# Antibody mutations against an Hpt domain-containing protein

The target is an Hpt domain-containing protein from Aureimonas ureilytica.

Target sequence: MKMSSCSQDLPVFDRTILLTNCGGDETLVGEIEGLLLAQLSVARRSLREVAPDERMGIAHALKGTARSCGALRLGDLAARLEGEPEAEENVASVTEAILSLEETLRADLACVTGAG

Starting antibody Fv, numbered sequentially along each chain: VH: QVQLPESGPRLVKPSETLSLTCSVSGESITSSEYLWTWIRQHPGKGLEWIGNILDGRITSYSPSLKTRLTISIDTSKNQFYLRLNSATAADTAVYYCARISLALSVLTSSDIDMDVWGQGTTVTVSS VL: DIVMTQSPLSLPVTPGEPASISCRSSQSFYFAGFKLRIDWYLQKPGQSPQLLIYLVSNRASGVPDRFSGSGSGTYFTLKISRVEAEDVGVYYCMQASFRTITFGQGTKVEIK

Predicted starting complex, target first:
Amino acid sequence: MKMSSCSQDLPVFDRTILLTNCGGDETLVGEIEGLLLAQLSVARRSLREVAPDERMGIAHALKGTARSCGALRLGDLAARLEGEPEAEENVASVTEAILSLEETLRADLACVTGAG
Amino acid sequence: QVQLPESGPRLVKPSETLSLTCSVSGESITSSEYLWTWIRQHPGKGLEWIGNILDGRITSYSPSLKTRLTISIDTSKNQFYLRLNSATAADTAVYYCARISLALSVLTSSDIDMDVWGQGTTVTVSS
Amino acid sequence: DIVMTQSPLSLPVTPGEPASISCRSSQSFYFAGFKLRIDWYLQKPGQSPQLLIYLVSNRASGVPDRFSGSGSGTYFTLKISRVEAEDVGVYYCMQASFRTITFGQGTKVEIK
């Protein structure tokens, strides 16, 4: 049964999607999580600094990368920001989702690098 | 302006631990956009990557060195470190620390000056 | 691990003429927008390596426009349109598209 189509019902991070897209390779999962962390840090800073027309490009890139890595909540919110780049509430929502994803990735990386 | 001076003993005896410090100024090493990196160059040879640390905790090591290698960080001192156990003459080299931008294929920032290198420090492993 | 192979390893040049150096990776990579990042460095005699080209084709600050980079997939090229005496040294390609870093063997460029 589908509960809701709201972005807040989407997972912050569905690790199964990332692992599947990495062909089951746990080492590659850790590599991609590290690359994603770096991208999120730049995106968070950039969204504070750029004009709305530049937000669209950042949002488009975040949307694709987030969905491929299992970050479905960020992917959906990035899609909304892409569609309405002038809306400051969309920037705030994406920024919050980035912060949540960063926290989750750091926790997962501690498990992946510690486990092997 | 970011600077990365390397420091540590210039002479190391065989079987002892080679230890170096990279002191970073002009930027916080807690930034997650960069690989905080050790690279070396043997006399008359090319550049060899040793390892790096990302986000203060995520290390990657050269496969040929990883059994002897530890890279660590002290955020309060804004420094990161190289420890290479069981040194041999084959570890004689110039050692560089560097800030290497992690590839961001979907976002561009011209203000991420891509790479910053220290001036290098020579370490000799000899009896 | 990705292996970077440079060619040629030695390149004697005449000032004013073009030069070209190639770098081949053992693998290509593309995932979720991430791709191989290829940088080019010059190490002049007695100096630390200095960045020339980043992200395949972008010149670093202060690098003359006679230097250009290109490539995709597994094959990348650095070109010098008109070599000058100050361009001597060893050129390295580097990849950093994963959390690991790999250098090519180096190409020694010298005036013949």

Every structure and binding effect described here is computed, not measured.

## Light-chain p.Phe29Tyr/p.Phe31Trp

Problem: What happens when two CDR-L1 phenylalanines become tyrosine and tryptophan?

Solution: The candidate ranks worse than the starting design, which is kept. Originally, both rings rest against target Ile32, and light-chain Phe31 also meets target Leu18 and Asn21. The mutant cannot be placed reliably on the target, so its contacts are unknown. The added hydroxyl or larger ring may fit this patch poorly, but neither mutation can be blamed individually.

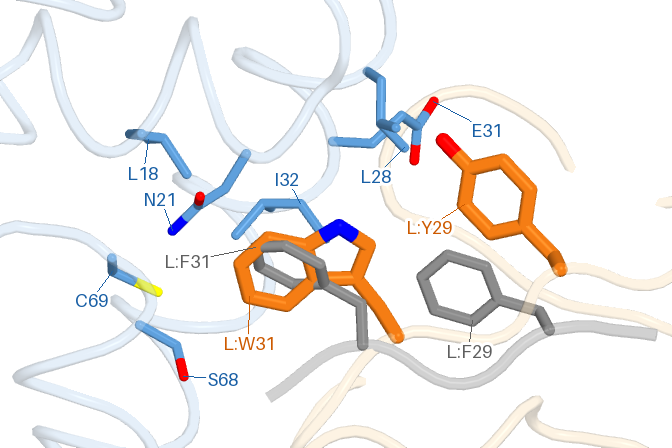
Light-chain p.Phe29Tyr/p.Phe31Trp, with old side chains in gray, new ones in orange and target residues, including Leu18, Asn21 and Ile32, in blue. Dashes in these pictures mark polar contacts in a single prediction; the text counts only contacts that most of the models share.

## Heavy-chain p.Leu54Phe

Problem: How does an aromatic ring compare with leucine in CDR-H2?

Solution: Predicted affinity is much higher, and this becomes the best design so far. Heavy-chain Leu54 lies against target Gly34, which has no side chain, whereas phenylalanine reaches target Leu37. Pairing a broad ring with a leucine plausibly buries more hydrophobic surface. Heavy-chain Arg57 also gains a hydrogen bond to the backbone of target Arg106, and light-chain Phe31 picks up target Cys22.

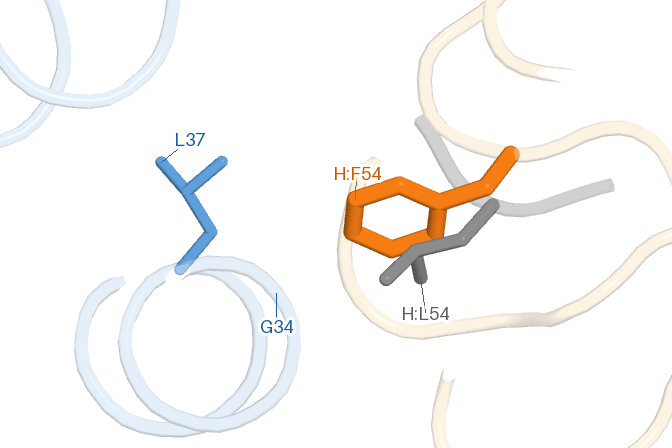
Heavy-chain p.Leu54Phe with target Gly34 and Leu37.

## Heavy-chain p.Asp111Gly

Problem: What follows from replacing an acidic CDR-H3 residue with glycine?

Solution: The candidate scores about level with the best design so far and is not adopted. Heavy-chain Asp111 sits near the similarly charged target Glu49, while glycine makes no lasting contact. Any relief of repulsion may be small, or offset by lost packing of heavy-chain Arg57 on target Arg106 and heavy-chain Leu104 on target Gln39.

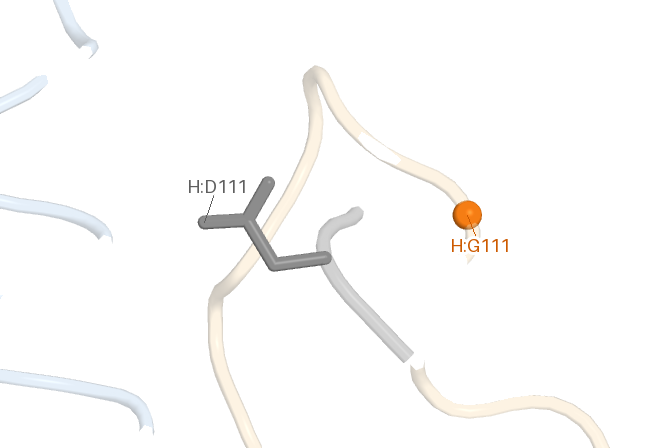
Heavy-chain p.Asp111Gly, with the old binder overlaid on the new pose and no target residue near enough to draw.

## Heavy-chain p.Ser101Asn and light-chain p.Ser97Arg

Problem: How does the antibody fare with asparagine in CDR-H3 and arginine in CDR-L3?

Solution: It is predicted to bind better, and both mutations join heavy-chain Phe54 in the best design so far. Heavy-chain position 101 has no steady target contact before or after. Light-chain Ser97 hydrogen-bonds to target Glu31, whereas arginine packs against that glutamate, as light-chain Arg99 now does too. Some contacts are lost, including the hydrogen bond from heavy-chain Arg57.

A long, positive side chain plausibly suits this acidic spot, although Arg97 forms no salt bridge here. Neither mutation is tested alone, so the gain belongs to the pair.

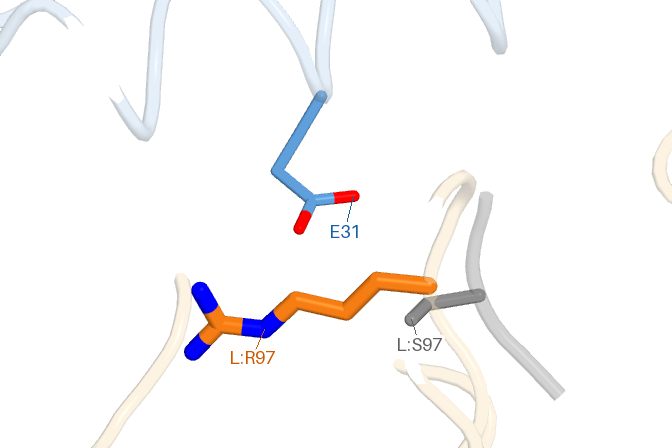
Light-chain p.Ser97Arg with target Glu31.

## Heavy-chain p.Met114Glu

Problem: What does exchanging methionine for glutamate late in CDR-H3 do?

Solution: The mutation is computed to be unfavorable and is dropped. Neither residue holds a contact with the target. Elsewhere, heavy-chain Phe54 gains target Gly34, but light-chain Phe31 loses target Ser68 and Cys69, and light-chain Phe34 also loses Cys69. Methionine may support the loop from within, where a charge would be poorly tolerated.

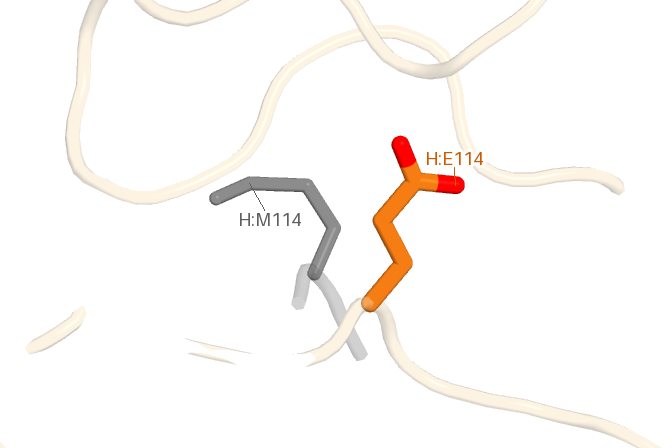
Heavy-chain p.Met114Glu, with no target residue close enough to show.

## Heavy-chain p.Leu35Ser

Problem: What is the effect of a small, polar residue in place of this CDR-H1 leucine?

Solution: The candidate scores far below the best design so far, which stands. Neither leucine nor serine engages the target at this position. However, heavy-chain Leu102 comes away from target Leu35, and light-chain Phe31 from target Ser68 and Cys69. New contacts of light-chain Phe29 and Phe98 with target Leu35 evidently do not compensate. The antibody's leucine may brace the binding loops in a way serine cannot.

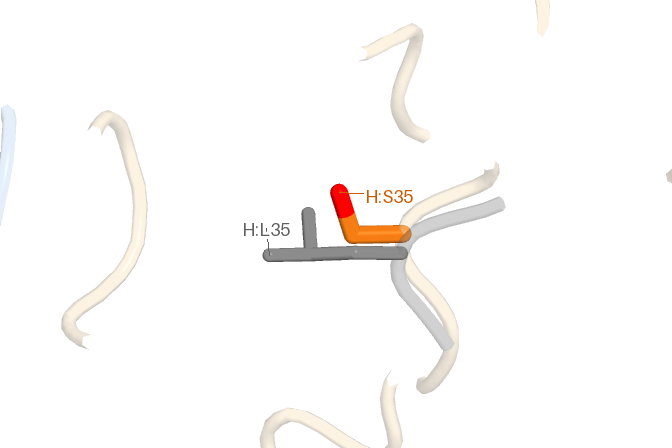
Heavy-chain p.Leu35Ser, with no target residue in drawing range.

## Light-chain p.Arg37Met

Problem: How does uncharged methionine compare with arginine in CDR-L1?

Solution: Predicted affinity is lower, so arginine stays. Neither side chain makes a persistent target contact. Heavy-chain Ser32 gains a hydrogen bond to target Ser41, while light-chain Phe31 and Phe34 both lose target Cys69, and Phe31 loses Ser68. Arginine may help position CDR-L1, but the contacts offer no direct explanation.

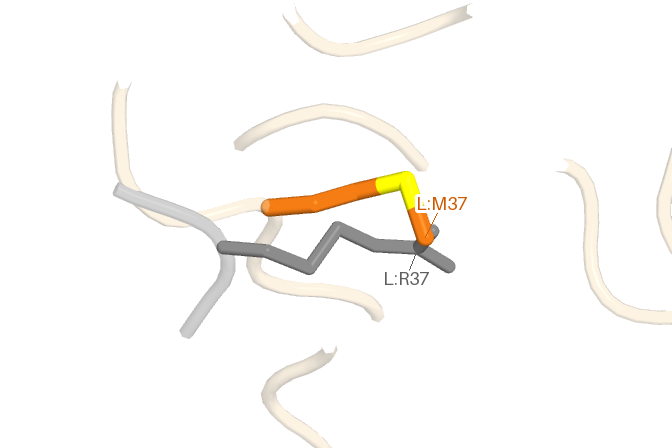
Light-chain p.Arg37Met, with no target residue nearby to draw.

## Heavy-chain p.Ser31Asn and light-chain p.Leu36Ala

Problem: What results from mutating CDR-H1 and CDR-L1 together, to asparagine and alanine respectively?

Solution: The ranking is essentially unchanged, and the pair is not carried forward. Heavy-chain residue 31 only grazes target Arg45, whether serine or asparagine. Light-chain residue 36 has no steady target contact in either form. Heavy-chain Ala103 gains packing on target Ala38, but the mutated side chains themselves appear to contribute little.

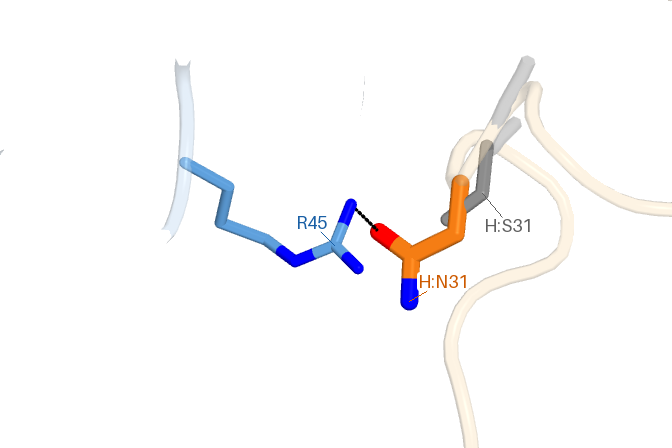
Heavy-chain p.Ser31Asn with target Arg45.

## Heavy-chain p.Ser105Arg

Problem: What happens when arginine replaces serine in the middle of CDR-H3?

Solution: The candidate is predicted to bind much worse and is set aside. Heavy-chain Ser105 brushes target Leu35, while arginine finds no stable partner. A bulky, charged group may be hard to accommodate beside this hydrophobic surface. Light-chain Phe31 and Phe34 lose target Cys69, and a new salt bridge between light-chain Arg97 and target Glu31 does not rescue the result.

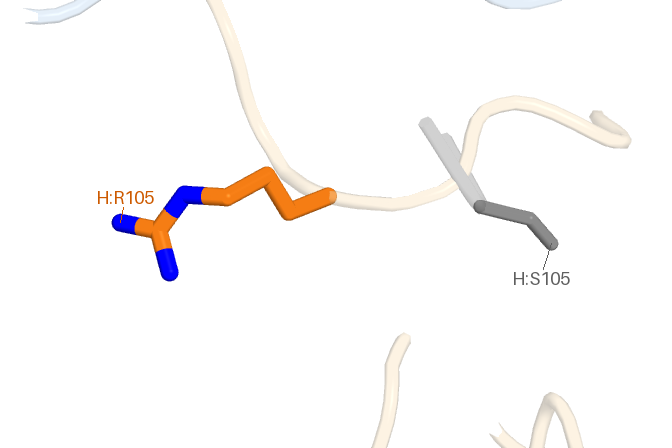
Heavy-chain p.Ser105Arg, with the old binder superimposed on the new pose and no target residue close enough to draw.

## Heavy-chain p.Val106Ile and light-chain p.Phe31Lys

Problem: How does the design respond to isoleucine in CDR-H3 combined with lysine in CDR-L1?

Solution: It ranks far worse, and neither mutation is kept. Heavy-chain Val106 packs against target Gln39, a contact isoleucine does not maintain. Light-chain Phe31 nestles among target Leu18, Asn21, Cys22, Ile32, Ser68 and Cys69, whereas lysine touches just Leu28. Light-chain Phe98 and Arg99 also lose their backbone hydrogen bonds to target Glu31.

Putting a flexible, charged side chain where a ring fills a largely nonpolar site is a likely cause, though the two mutations are not separated.

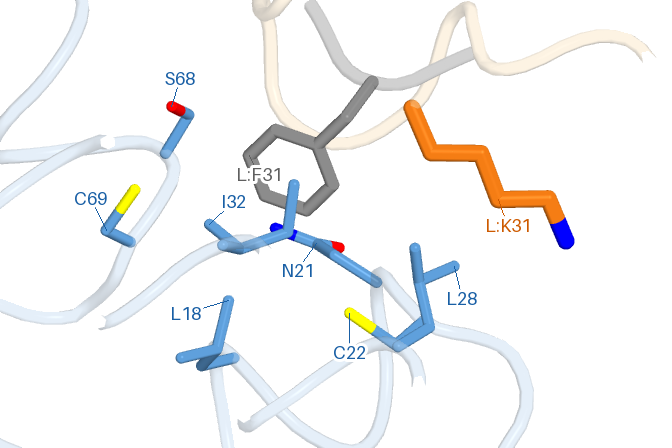
Light-chain p.Phe31Lys with target Leu18, Asn21, Cys22, Leu28, Ile32, Ser68 and Cys69.

## Light-chain p.Phe34Leu

Problem: How does leucine compare with phenylalanine at this CDR-L1 position?

Solution: The mutation is computed to be strongly unfavorable, so phenylalanine remains. The ring spans target Ile32, Leu35, Leu36, Thr65 and Cys69, while leucine retains only Ile32 and Thr65. Light-chain Phe29 gains target Leu35 without making up the difference. Hydrophobicity alone seems insufficient here, and the size and flat shape of the ring probably matter.

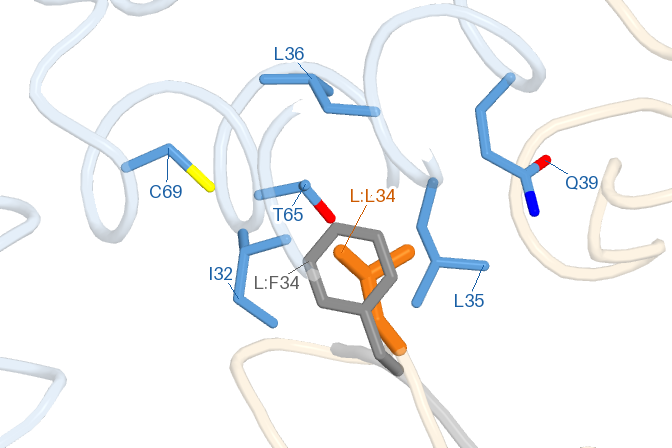
Light-chain p.Phe34Leu with target Ile32, Leu35, Leu36, Gln39, Thr65 and Cys69.

## Heavy-chain p.Arg57Lys

Problem: What does swapping one basic residue for another do in CDR-H2?

Solution: Predicted affinity is about the same, and the best design so far is retained. Heavy-chain Arg57 lies close to target Arg106, another positive charge, while lysine has no consistent target contact. Light-chain Arg99 also stops packing on target Glu31. The like-charge pairing may cost little, or the two changes may cancel.

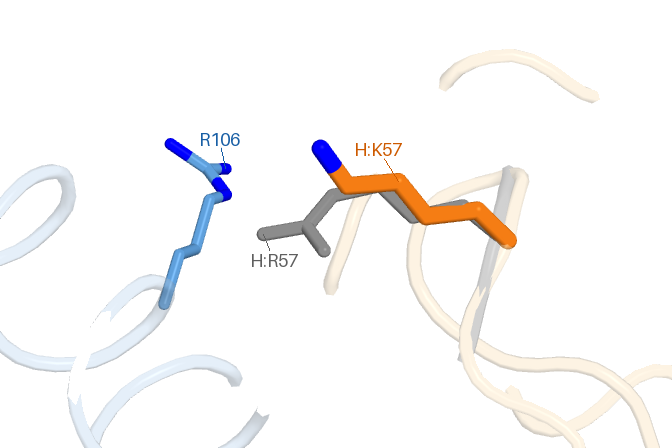
Heavy-chain p.Arg57Lys with target Arg106.

## Light-chain p.Arg99Phe

Problem: How does a CDR-L3 phenylalanine fare in place of arginine?

Solution: The candidate scores below the best design so far and is discarded. Light-chain Arg99 packs on target Glu31, forms a backbone hydrogen bond with it and also hydrogen-bonds to target Thr113. Phenylalanine packs on target Glu31 and Gly34 but keeps neither bond. Light-chain Phe31 and Phe34 lose target Cys69 as well. This polar site seems to prefer hydrogen bonding and positive charge to another ring.

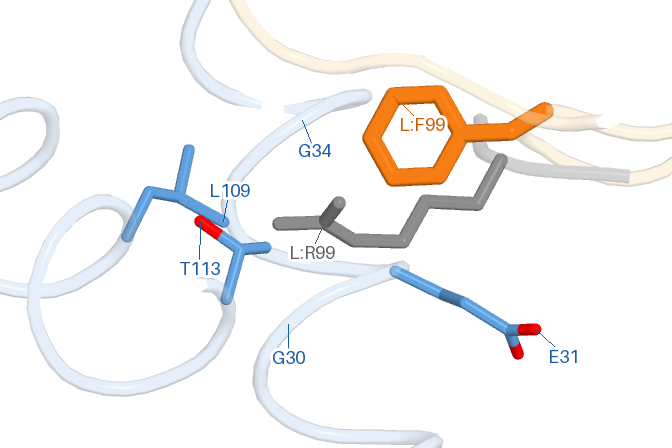
Light-chain p.Arg99Phe with target Gly30, Glu31, Gly34, Leu109 and Thr113.

## Heavy-chain p.Ser31Asn/p.Leu35Ser

Problem: What happens when these two CDR-H1 mutations are combined?

Solution: Predicted affinity is far lower, and the pair is rejected. Asn31 loses the faint contact serine makes with target Arg45, and heavy-chain position 35 still has no steady target partner. Heavy-chain Leu102 loses target Leu35 and Ala38, and heavy-chain Glu33 also loses Ala38. Because p.Leu35Ser alone is similarly unfavorable, while p.Ser31Asn appears in a neutral pair, removing the leucine is the likelier cause.

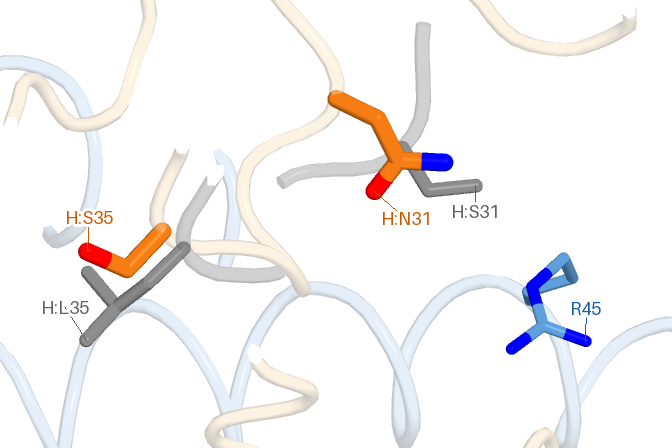
Heavy-chain p.Ser31Asn/p.Leu35Ser with target Arg45.

## Heavy-chain p.Met114Glu/p.Asp115Asn

Problem: What is the effect of moving a negative charge one position earlier in CDR-H3?

Solution: The candidate ranks worse and is not kept. Neither position has a lasting target contact, before or after. Light-chain Arg97 gains a salt bridge to target Glu31, but heavy-chain Val106 loses target Gln39, and light-chain Phe31 loses target Ser68 and Cys69. The outcome resembles p.Met114Glu alone, suggesting that restoring the loop's net charge does not make up for the missing methionine.

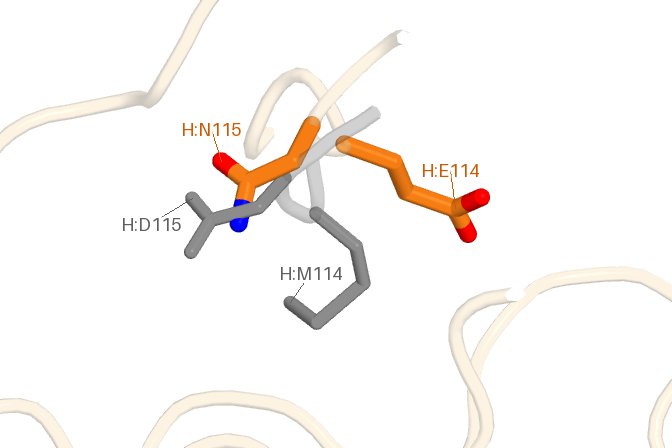
Heavy-chain p.Met114Glu/p.Asp115Asn, with no target residue near enough to appear.

## The final design

The best design overall carries heavy-chain p.Leu54Phe/p.Ser101Asn and light-chain p.Ser97Arg. It ranks far better than the start, and its interface is predicted with confidence.

Final sequence: VH: QVQLPESGPRLVKPSETLSLTCSVSGESITSSEYLWTWIRQHPGKGLEWIGNIFDGRITSYSPSLKTRLTISIDTSKNQFYLRLNSATAADTAVYYCARINLALSVLTSSDIDMDVWGQGTTVTVSS VL: DIVMTQSPLSLPVTPGEPASISCRSSQSFYFAGFKLRIDWYLQKPGQSPQLLIYLVSNRASGVPDRFSGSGSGTYFTLKISRVEAEDVGVYYCMQARFRTITFGQGTKVEIK

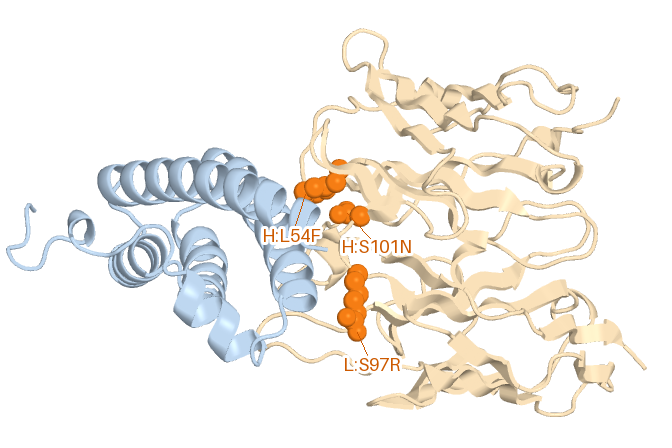
The whole final complex, with the target in pale blue, the binder in pale orange and side chains that differ from the start as orange spheres.

## What this target wants from a binder

The predictions favor aromatic rings on the target's hydrophobic helical surfaces. Heavy-chain Phe54 on target Leu37 is the clearest gain. Light-chain Phe29, Phe31 and Phe34 surround target Ile32, with the latter two reaching Cys69, a contact that many lower-ranking candidates lose. Heavy-chain Leu102 adds aliphatic packing on target Leu35 and Ala38, as do Val106 on target Gln39 and Ile58 on target Leu109.

Around this core, the modelled interface pairs opposite charges. Light-chain Arg97 and Arg99 lie against target Glu31, which also takes backbone hydrogen bonds from light-chain Phe98 and Arg99. Heavy-chain Glu33 and Asp55 form salt bridges with target Arg45 and Arg106, respectively.

The predictions argue against shrinking light-chain Phe34, against the tested combinations that replace light-chain Phe31, and against phenylalanine at light-chain position 99 or arginine at heavy-chain position 105. They also favor keeping heavy-chain Leu35 and Met114 and light-chain Arg37, which make no steady target contact but may hold the binding loops in place.